Nanobody design against a DUF4926 domain-containing protein from Chloroflexota

Target sequence: MAQESRPDDFVSLQDVPEGTKVRMADGVIAEVTANPRDGGWLFIRFVEYPEDPSRVGEDDMVFCTDVLGVV

Starting nanobody (VHH): QVQLVESGGGLVQAGGSLRLSCAASGLTGRVLARGWFRQAPGKEREFVAAILDNGRTKYADSVKGRFTISRDNSKNTQYLQMNSLKPEDTAVYYCAAAVVDDDDGGSASDYWGQGTQVTVSS

Backbone model:
């Protein structure tokens, strides 16, 4: 099963709908609040933030490359 | 129609400063963020700076302390003040805006300018 040069197929966030929860580094979970679908920036709200729980509920902008997977 | 038009690029010596402007027209809905990206020859486009609707700013590590993003919402204009410029800052700089249109169910769109060249000579 060959996966050659597949960042787009493997972790493609261009079509991720609003409301999707995504996993990021350090145990962070966020919910997508807006996706311009340009493959660059992604707007989210933090749902879990173990290293700084005060950020839960905060809106932020992250990059699609910061996302490790969909939960 | 939405247009973003960059200005203020040019040739500058290392250590110098430039101020980029980006005038937006035709934006409708709520602006989620305004940003600047850049692309050097042979490299992928990279994030430089953004200012979110709530005023929070974000910067790439390579520009922190040297670049400052700002906006004037009454003019639909965003700015990038670039100080202490280095040859590695040479790139085409693109402004961008991400918007959501509350009237049509909250779909997000982003818009990009055509780019302005910044060249920093050593």
């Amino acid at each position: 099963m060959a996966q050659e040069s597949r960042p787009d197929d493997f972790v493609s966030l261009q079509d991720v709908p609003e409301g999707t929860k995504v996993r990021m580094a350090d145990g962070v979970i966020a919910e997508v609040t807006a996706n311009p679908r340009d493959g660059g920036w992604l707007f989210i709200r933090f749902v879990e933030y173990p290293e700084d729980p005060s950020r839960v509920g905060e809106d932020d902008m992250v990059f699609c490359t910061d996302v490790l997977g969909v939960v | 129609q939405v247009q973003l038009v960059e200005s203020g690029g040019g040739l500058v010596q290392a250590g110098g400063s430039l101020r980029l402007s980006c005038a937006a027209s035709g934006l409708t809905g709520r602006v989620l963020a305004r940003g600047w990206f850049r692309q050097a020859p042979g490299k992928e486009r990279e994030f430089v700076a953004a200012i979110l609707d709530n005023g929070r700013t974000k910067y790439a590590d390579s520009v922190k302390g040297r670049f400052t993003i700002s906006r004037d919402n009454s003019k639909n204009t965003q700015y990038l003040q670039m100080n202490s410029l280095k040859p590695e800052d040479t790139a085409v700089y693109y402004c961008a805006a991400a918007v959501v249109d509350d009237d049509d169910g909250g779909s997000a769109s982003d818009y990009w300018g055509q780019g302005t060249q910044v060249t920093v000579s050593s």

The site lay on target strands carrying the hydrophobic W41, F43, M61 and F63, bordered by the acidic E58 and D60 and by a loop containing P36 and D38. Numbering is sequential along each chain and follows no antibody scheme. All structures and effects were computed, and none was measured experimentally. Each design was compared with the template, the best design up to that point.

L32W, in CDR1, reduced predicted binding. The leucine had rested against target F43, and the tryptophan design could not be placed reliably, possibly because the ring was too bulky there.

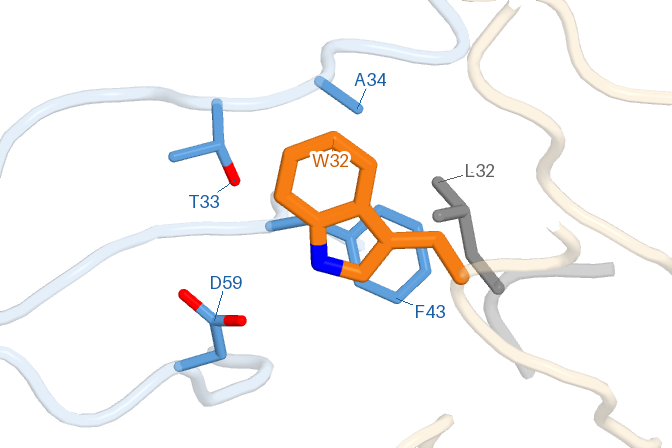
L32W near target A34 and F43, with the old side chain gray, the new one orange and target residues blue. In every panel, a dashed line is a polar contact in that particular model; a bond that most other predictions lack is treated as absent in the text.

R34F and G35I in CDR1, with D110I in CDR3, left predicted binding essentially unchanged, and the template stayed. Binder I35 reached target W41, while F34 found no stable partner. Binder I110 lost the aspartate's hydrogen bond to target W41, but also its like-charge approach to D38. The pose moved and the salt bridge from binder R45 to target D38 broke, so gains and losses may have cancelled.

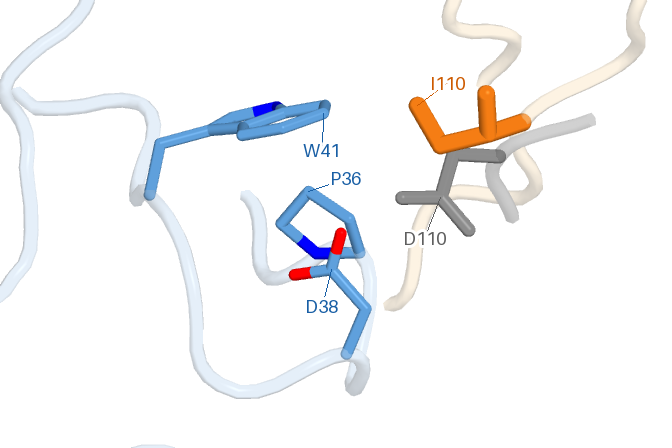
D110I with target P36, D38 and W41.

R56D in CDR2, with S107G and A108S in CDR3, scored below the template and gave no dependable pose. Binder R56 had formed salt bridges with target E58 and D60, which an aspartate would probably repel. Binder A108 had lain against target A34 and P36, so its mutation may also have mattered.

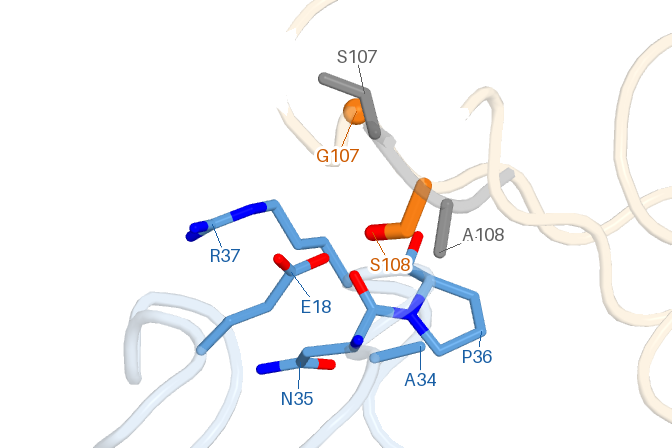
A108S and S107G overlaid on the template pose, near target E18, A34 and P36.

S109K, in CDR3, ranked level with the template and was not kept. Serine and lysine both only grazed target P36, which suggests that the added charge had little to act on.

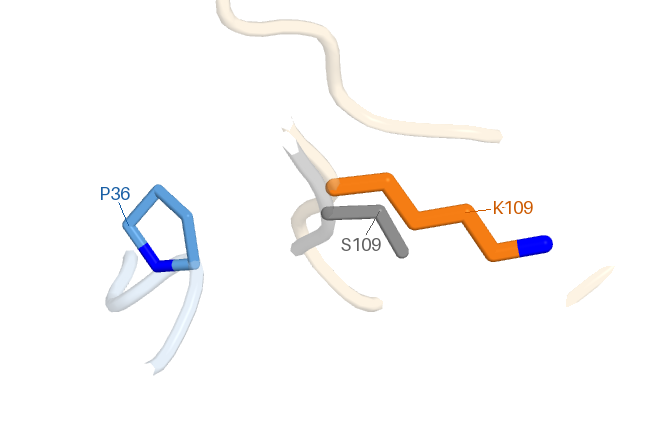
S109K beside target P36.

With K58I in CDR2, computed binding went down. Isoleucine kept the contact with target M61 but could not replace the lysine's salt bridge to D60, a likely cause of the drop. Farther away, binder R45 and W112 lost their polar bonds to target D38.

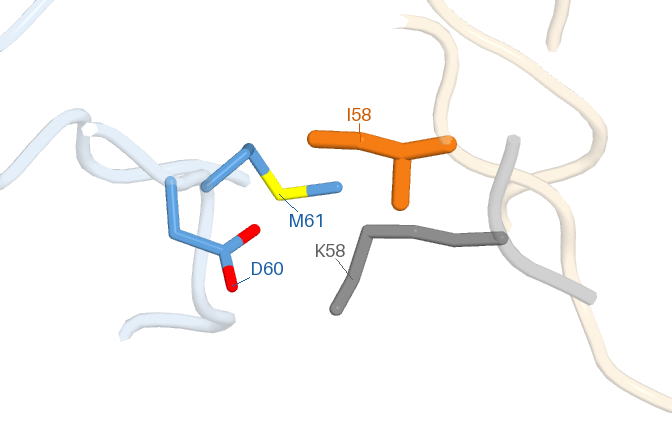
K58I with target D60 and M61.

L32I improved predicted binding and became the template. Both isomers lay against target F43, and binder R45 and W112 actually lost contacts with target D38. Isoleucine's branching may fit the ring better, but the contacts did not explain the gain.

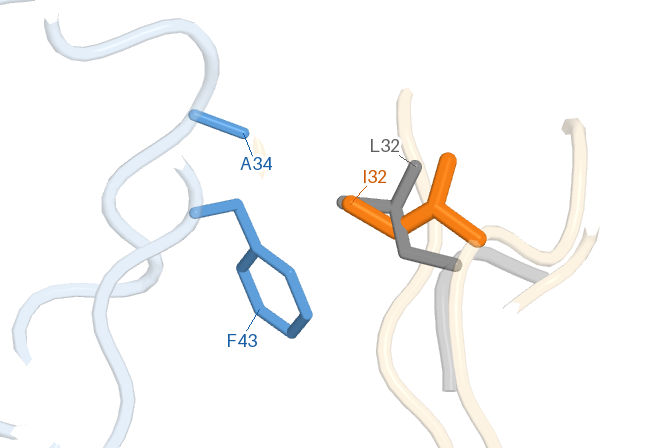
L32I with target A34 and F43.

D110W ranked far worse. The tryptophan met target P36 and F43 but gave up the hydrogen bond to W41, and binder A33, A96 and A98 all lost contact with that residue. The large ring apparently disrupted the fit around target W41.

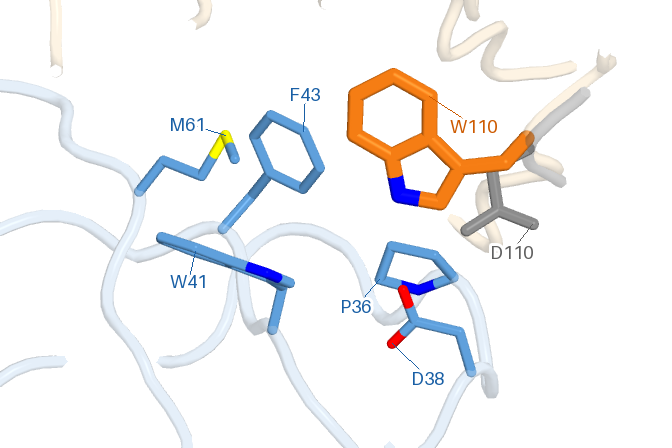
D110W among target P36, D38, W41 and F43.

A33L in CDR1, combined with R56H and K58I, greatly reduced predicted binding and left the pose uncertain. Both salt bridges to target D60 had depended on the replaced basic residues. Leucine may also have crowded target W41 and F43, where the alanine had fitted.

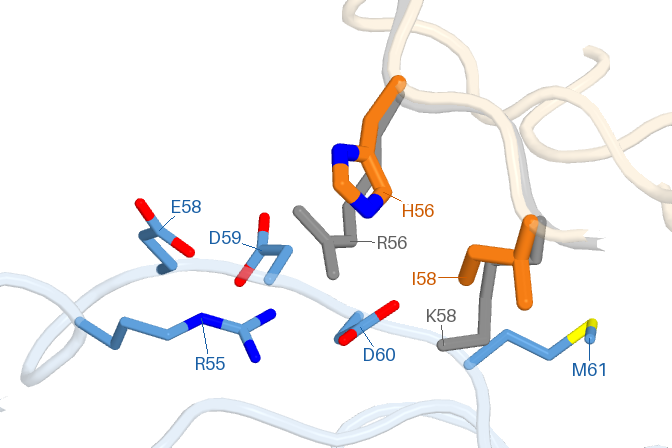
K58I and R56H overlaid on the template pose, near target E58, D60 and M61.

G35V, A50T and A108S, one in each CDR, scored far below the template, with no reliable placement. Binder A50 had contacted target M61, and binder A108 target A34 and P36. Enlarging three small residues may have overfilled the interface, although position 35 had earlier accepted isoleucine in another combination.

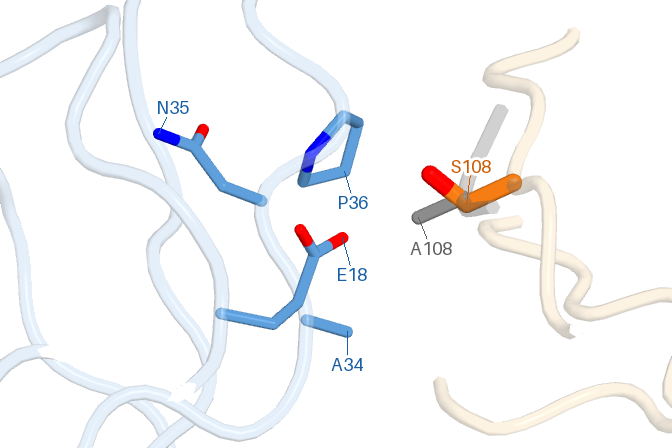
A108S overlaid on the template pose, near target A34 and P36.

For G29S, A33L and D110N, computed binding went down sharply and no convincing pose emerged. Binder G29, in CDR1, had made no lasting contact, whereas A33 and D110 had both touched target W41. Crowding by leucine was again plausible, but was not tested alone.

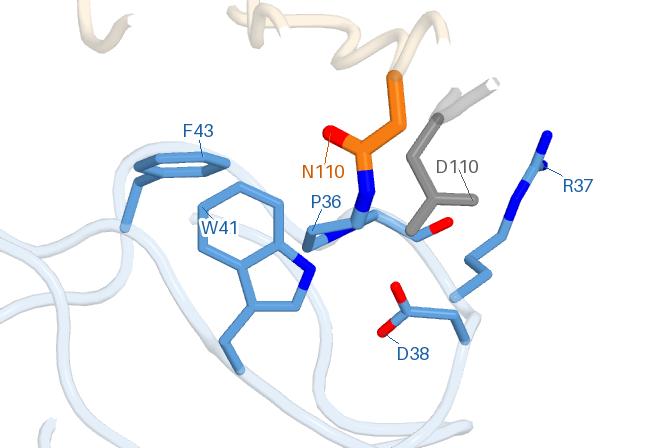
D110N with target P36, D38 and W41.

I32W, with G106R and S109W in CDR3, ranked worse. Binder W32 stayed on target F43, binder W109 reached target F43 and M61, and the arginine had no stable partner. The nanobody repositioned, separating its A33 and F37 from target W41 and its F47 from target F63. The new aromatic contacts seemingly did not repay those losses.

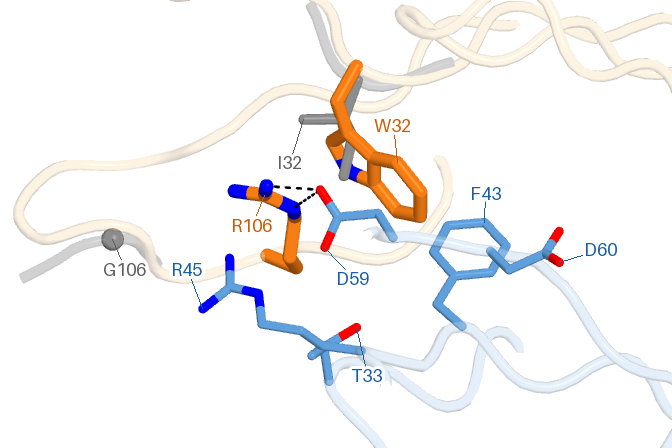
I32W and G106R, with the template overlaid on the new pose, near target F43, D59 and D60.

R56T, S109A and D110N scored far below the template, and the complex could not be modelled with confidence. Since binder S109 had only brushed target P36, losing the arginine's salt bridge to target D60 was a likelier cause, though the mutations were not separated.

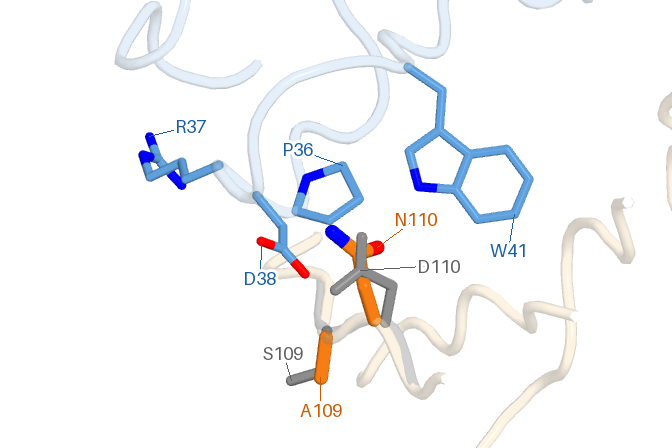
D110N and S109A overlaid on the template pose, near target P36, D38 and W41.

S107P, A108F and D110N, all in CDR3, strongly reduced predicted binding. Binder N110 hydrogen-bonded to target D38 and W41, which looked favorable. However, binder F108 lay on target A34 and N35, giving up the alanine's contact with P36. Its bulk, or a loop constrained by proline, may have outweighed the new bond.

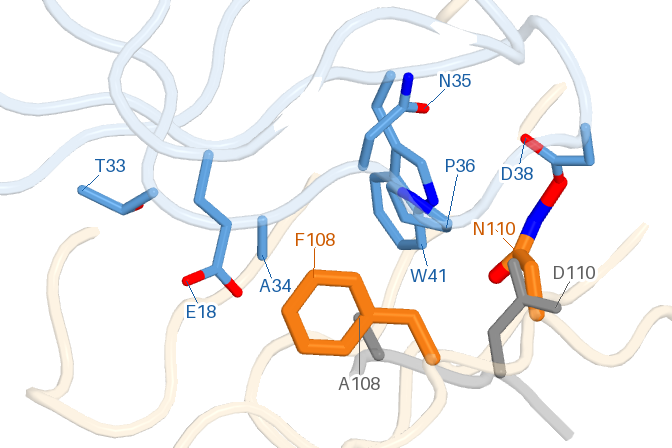
D110N and A108F with target A34, N35, P36, D38 and W41.

G106S, S109Y and D110N, also all in CDR3, ranked better and were carried forward. Binder S106 and Y109 only skimmed target E18 and P36. The asparagine kept the hydrogen bond to target W41, added one to the D38 backbone and removed a negative charge beside that residue. Binder R45 regained its salt bridge to target D38, binder F37 reached target G39, and binder A50 moved from target M61 to W41. Relief of repulsion was a reasonable explanation, but D110N had also appeared in three much poorer designs and was never tested alone.

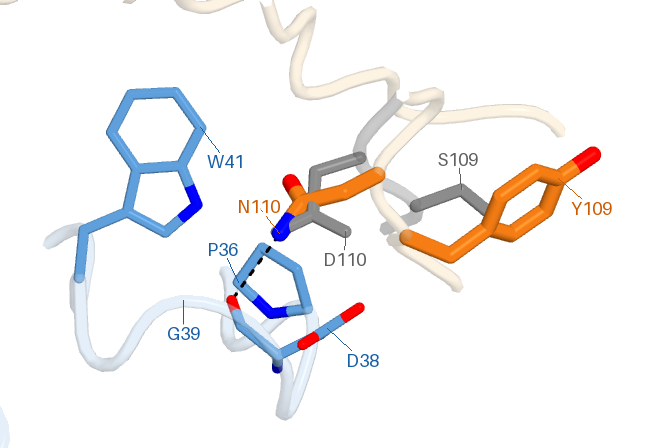
D110N and S109Y with target P36, D38, G39 and W41.

With I32R, computed binding went down steeply. The arginine left target F43 and scarcely reached D59, while binder N54 lost its hydrogen bond to the target D59 backbone. A charged side chain appeared to be a poor replacement for hydrophobic cover on the ring.

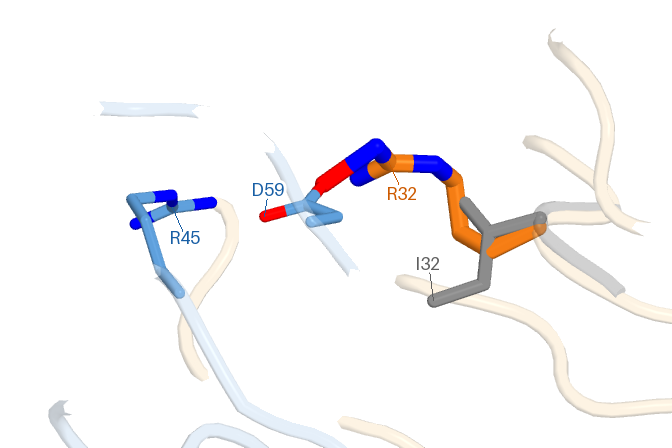
I32R, with the template overlaid on the new pose, near target R45 and D59.

R56Y ranked far worse and yielded no trustworthy pose. Tyrosine could not reproduce the salt bridges to target E58 and D60. As a single mutation, it indicated that arginine mattered here despite the nearby positive charge of target R55.

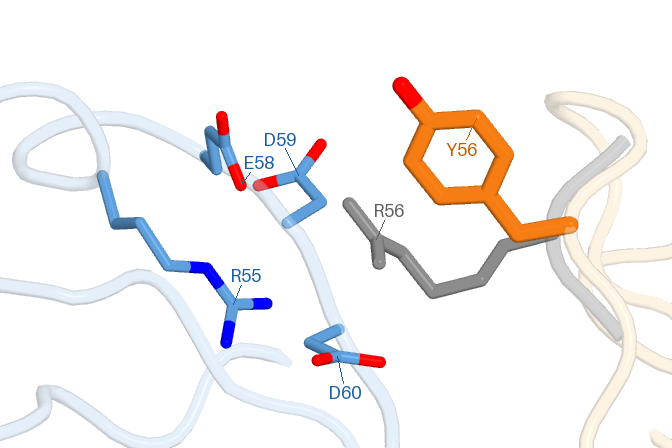
R56Y overlaid on the template pose, near target R55, E58 and D60.

R30S in CDR1, with D102E and S107E in CDR3, improved predicted binding, and all three were kept. None of these positions touched the target consistently before or after, so the contacts offered no explanation.

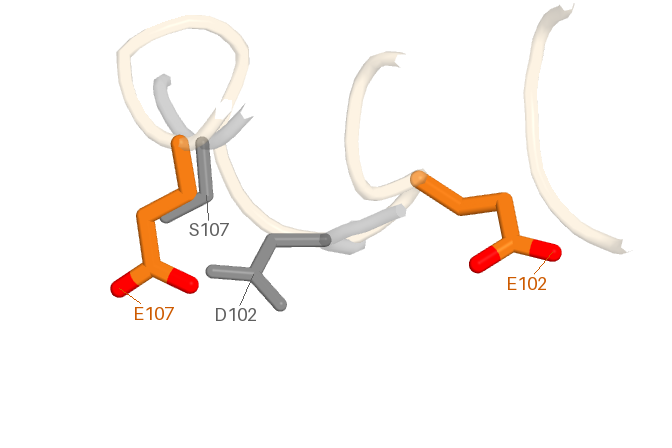
S107E and D102E, with no target residue near enough to draw.

That design was the best overall: QVQLVESGGGLVQAGGSLRLSCAASGLTGSVIARGWFRQAPGKEREFVAAILDNGRTKYADSVKGRFTISRDNSKNTQYLQMNSLKPEDTAVYYCAAAVVDEDDGSEAYNYWGQGTQVTVSS

It carried R30S, L32I, D102E, G106S, S107E, S109Y and D110N and ranked far better than the start, with a moderately confident predicted interface.

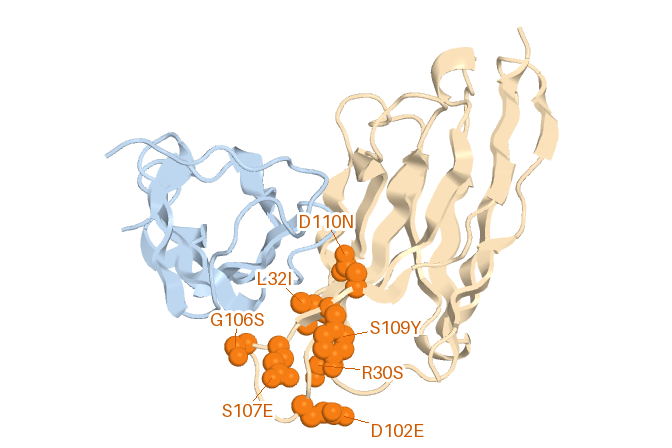
The whole final complex, with the target pale blue, the binder pale orange and side chains that differ from the start as orange spheres.

The predictions favored a close hydrophobic fit over target W41 and F43, supplied by binder I32, F37 and the small A33, A96 and A98, with binder F47 and L52 covering target M61. They favored the positive binder residues R56 and K58 opposite the target's acidic E58 and D60. At the target's P36 and D38 loop, the best design used a small A108, a neutral hydrogen-bonding N110, and framework R45 and W112. The binder changes to avoid were loss of the basic residue at 56 or 58, tryptophan or arginine at 32, and tryptophan at 110. Larger residues at 33 and 108 were also disfavored, though only tested alongside other mutations.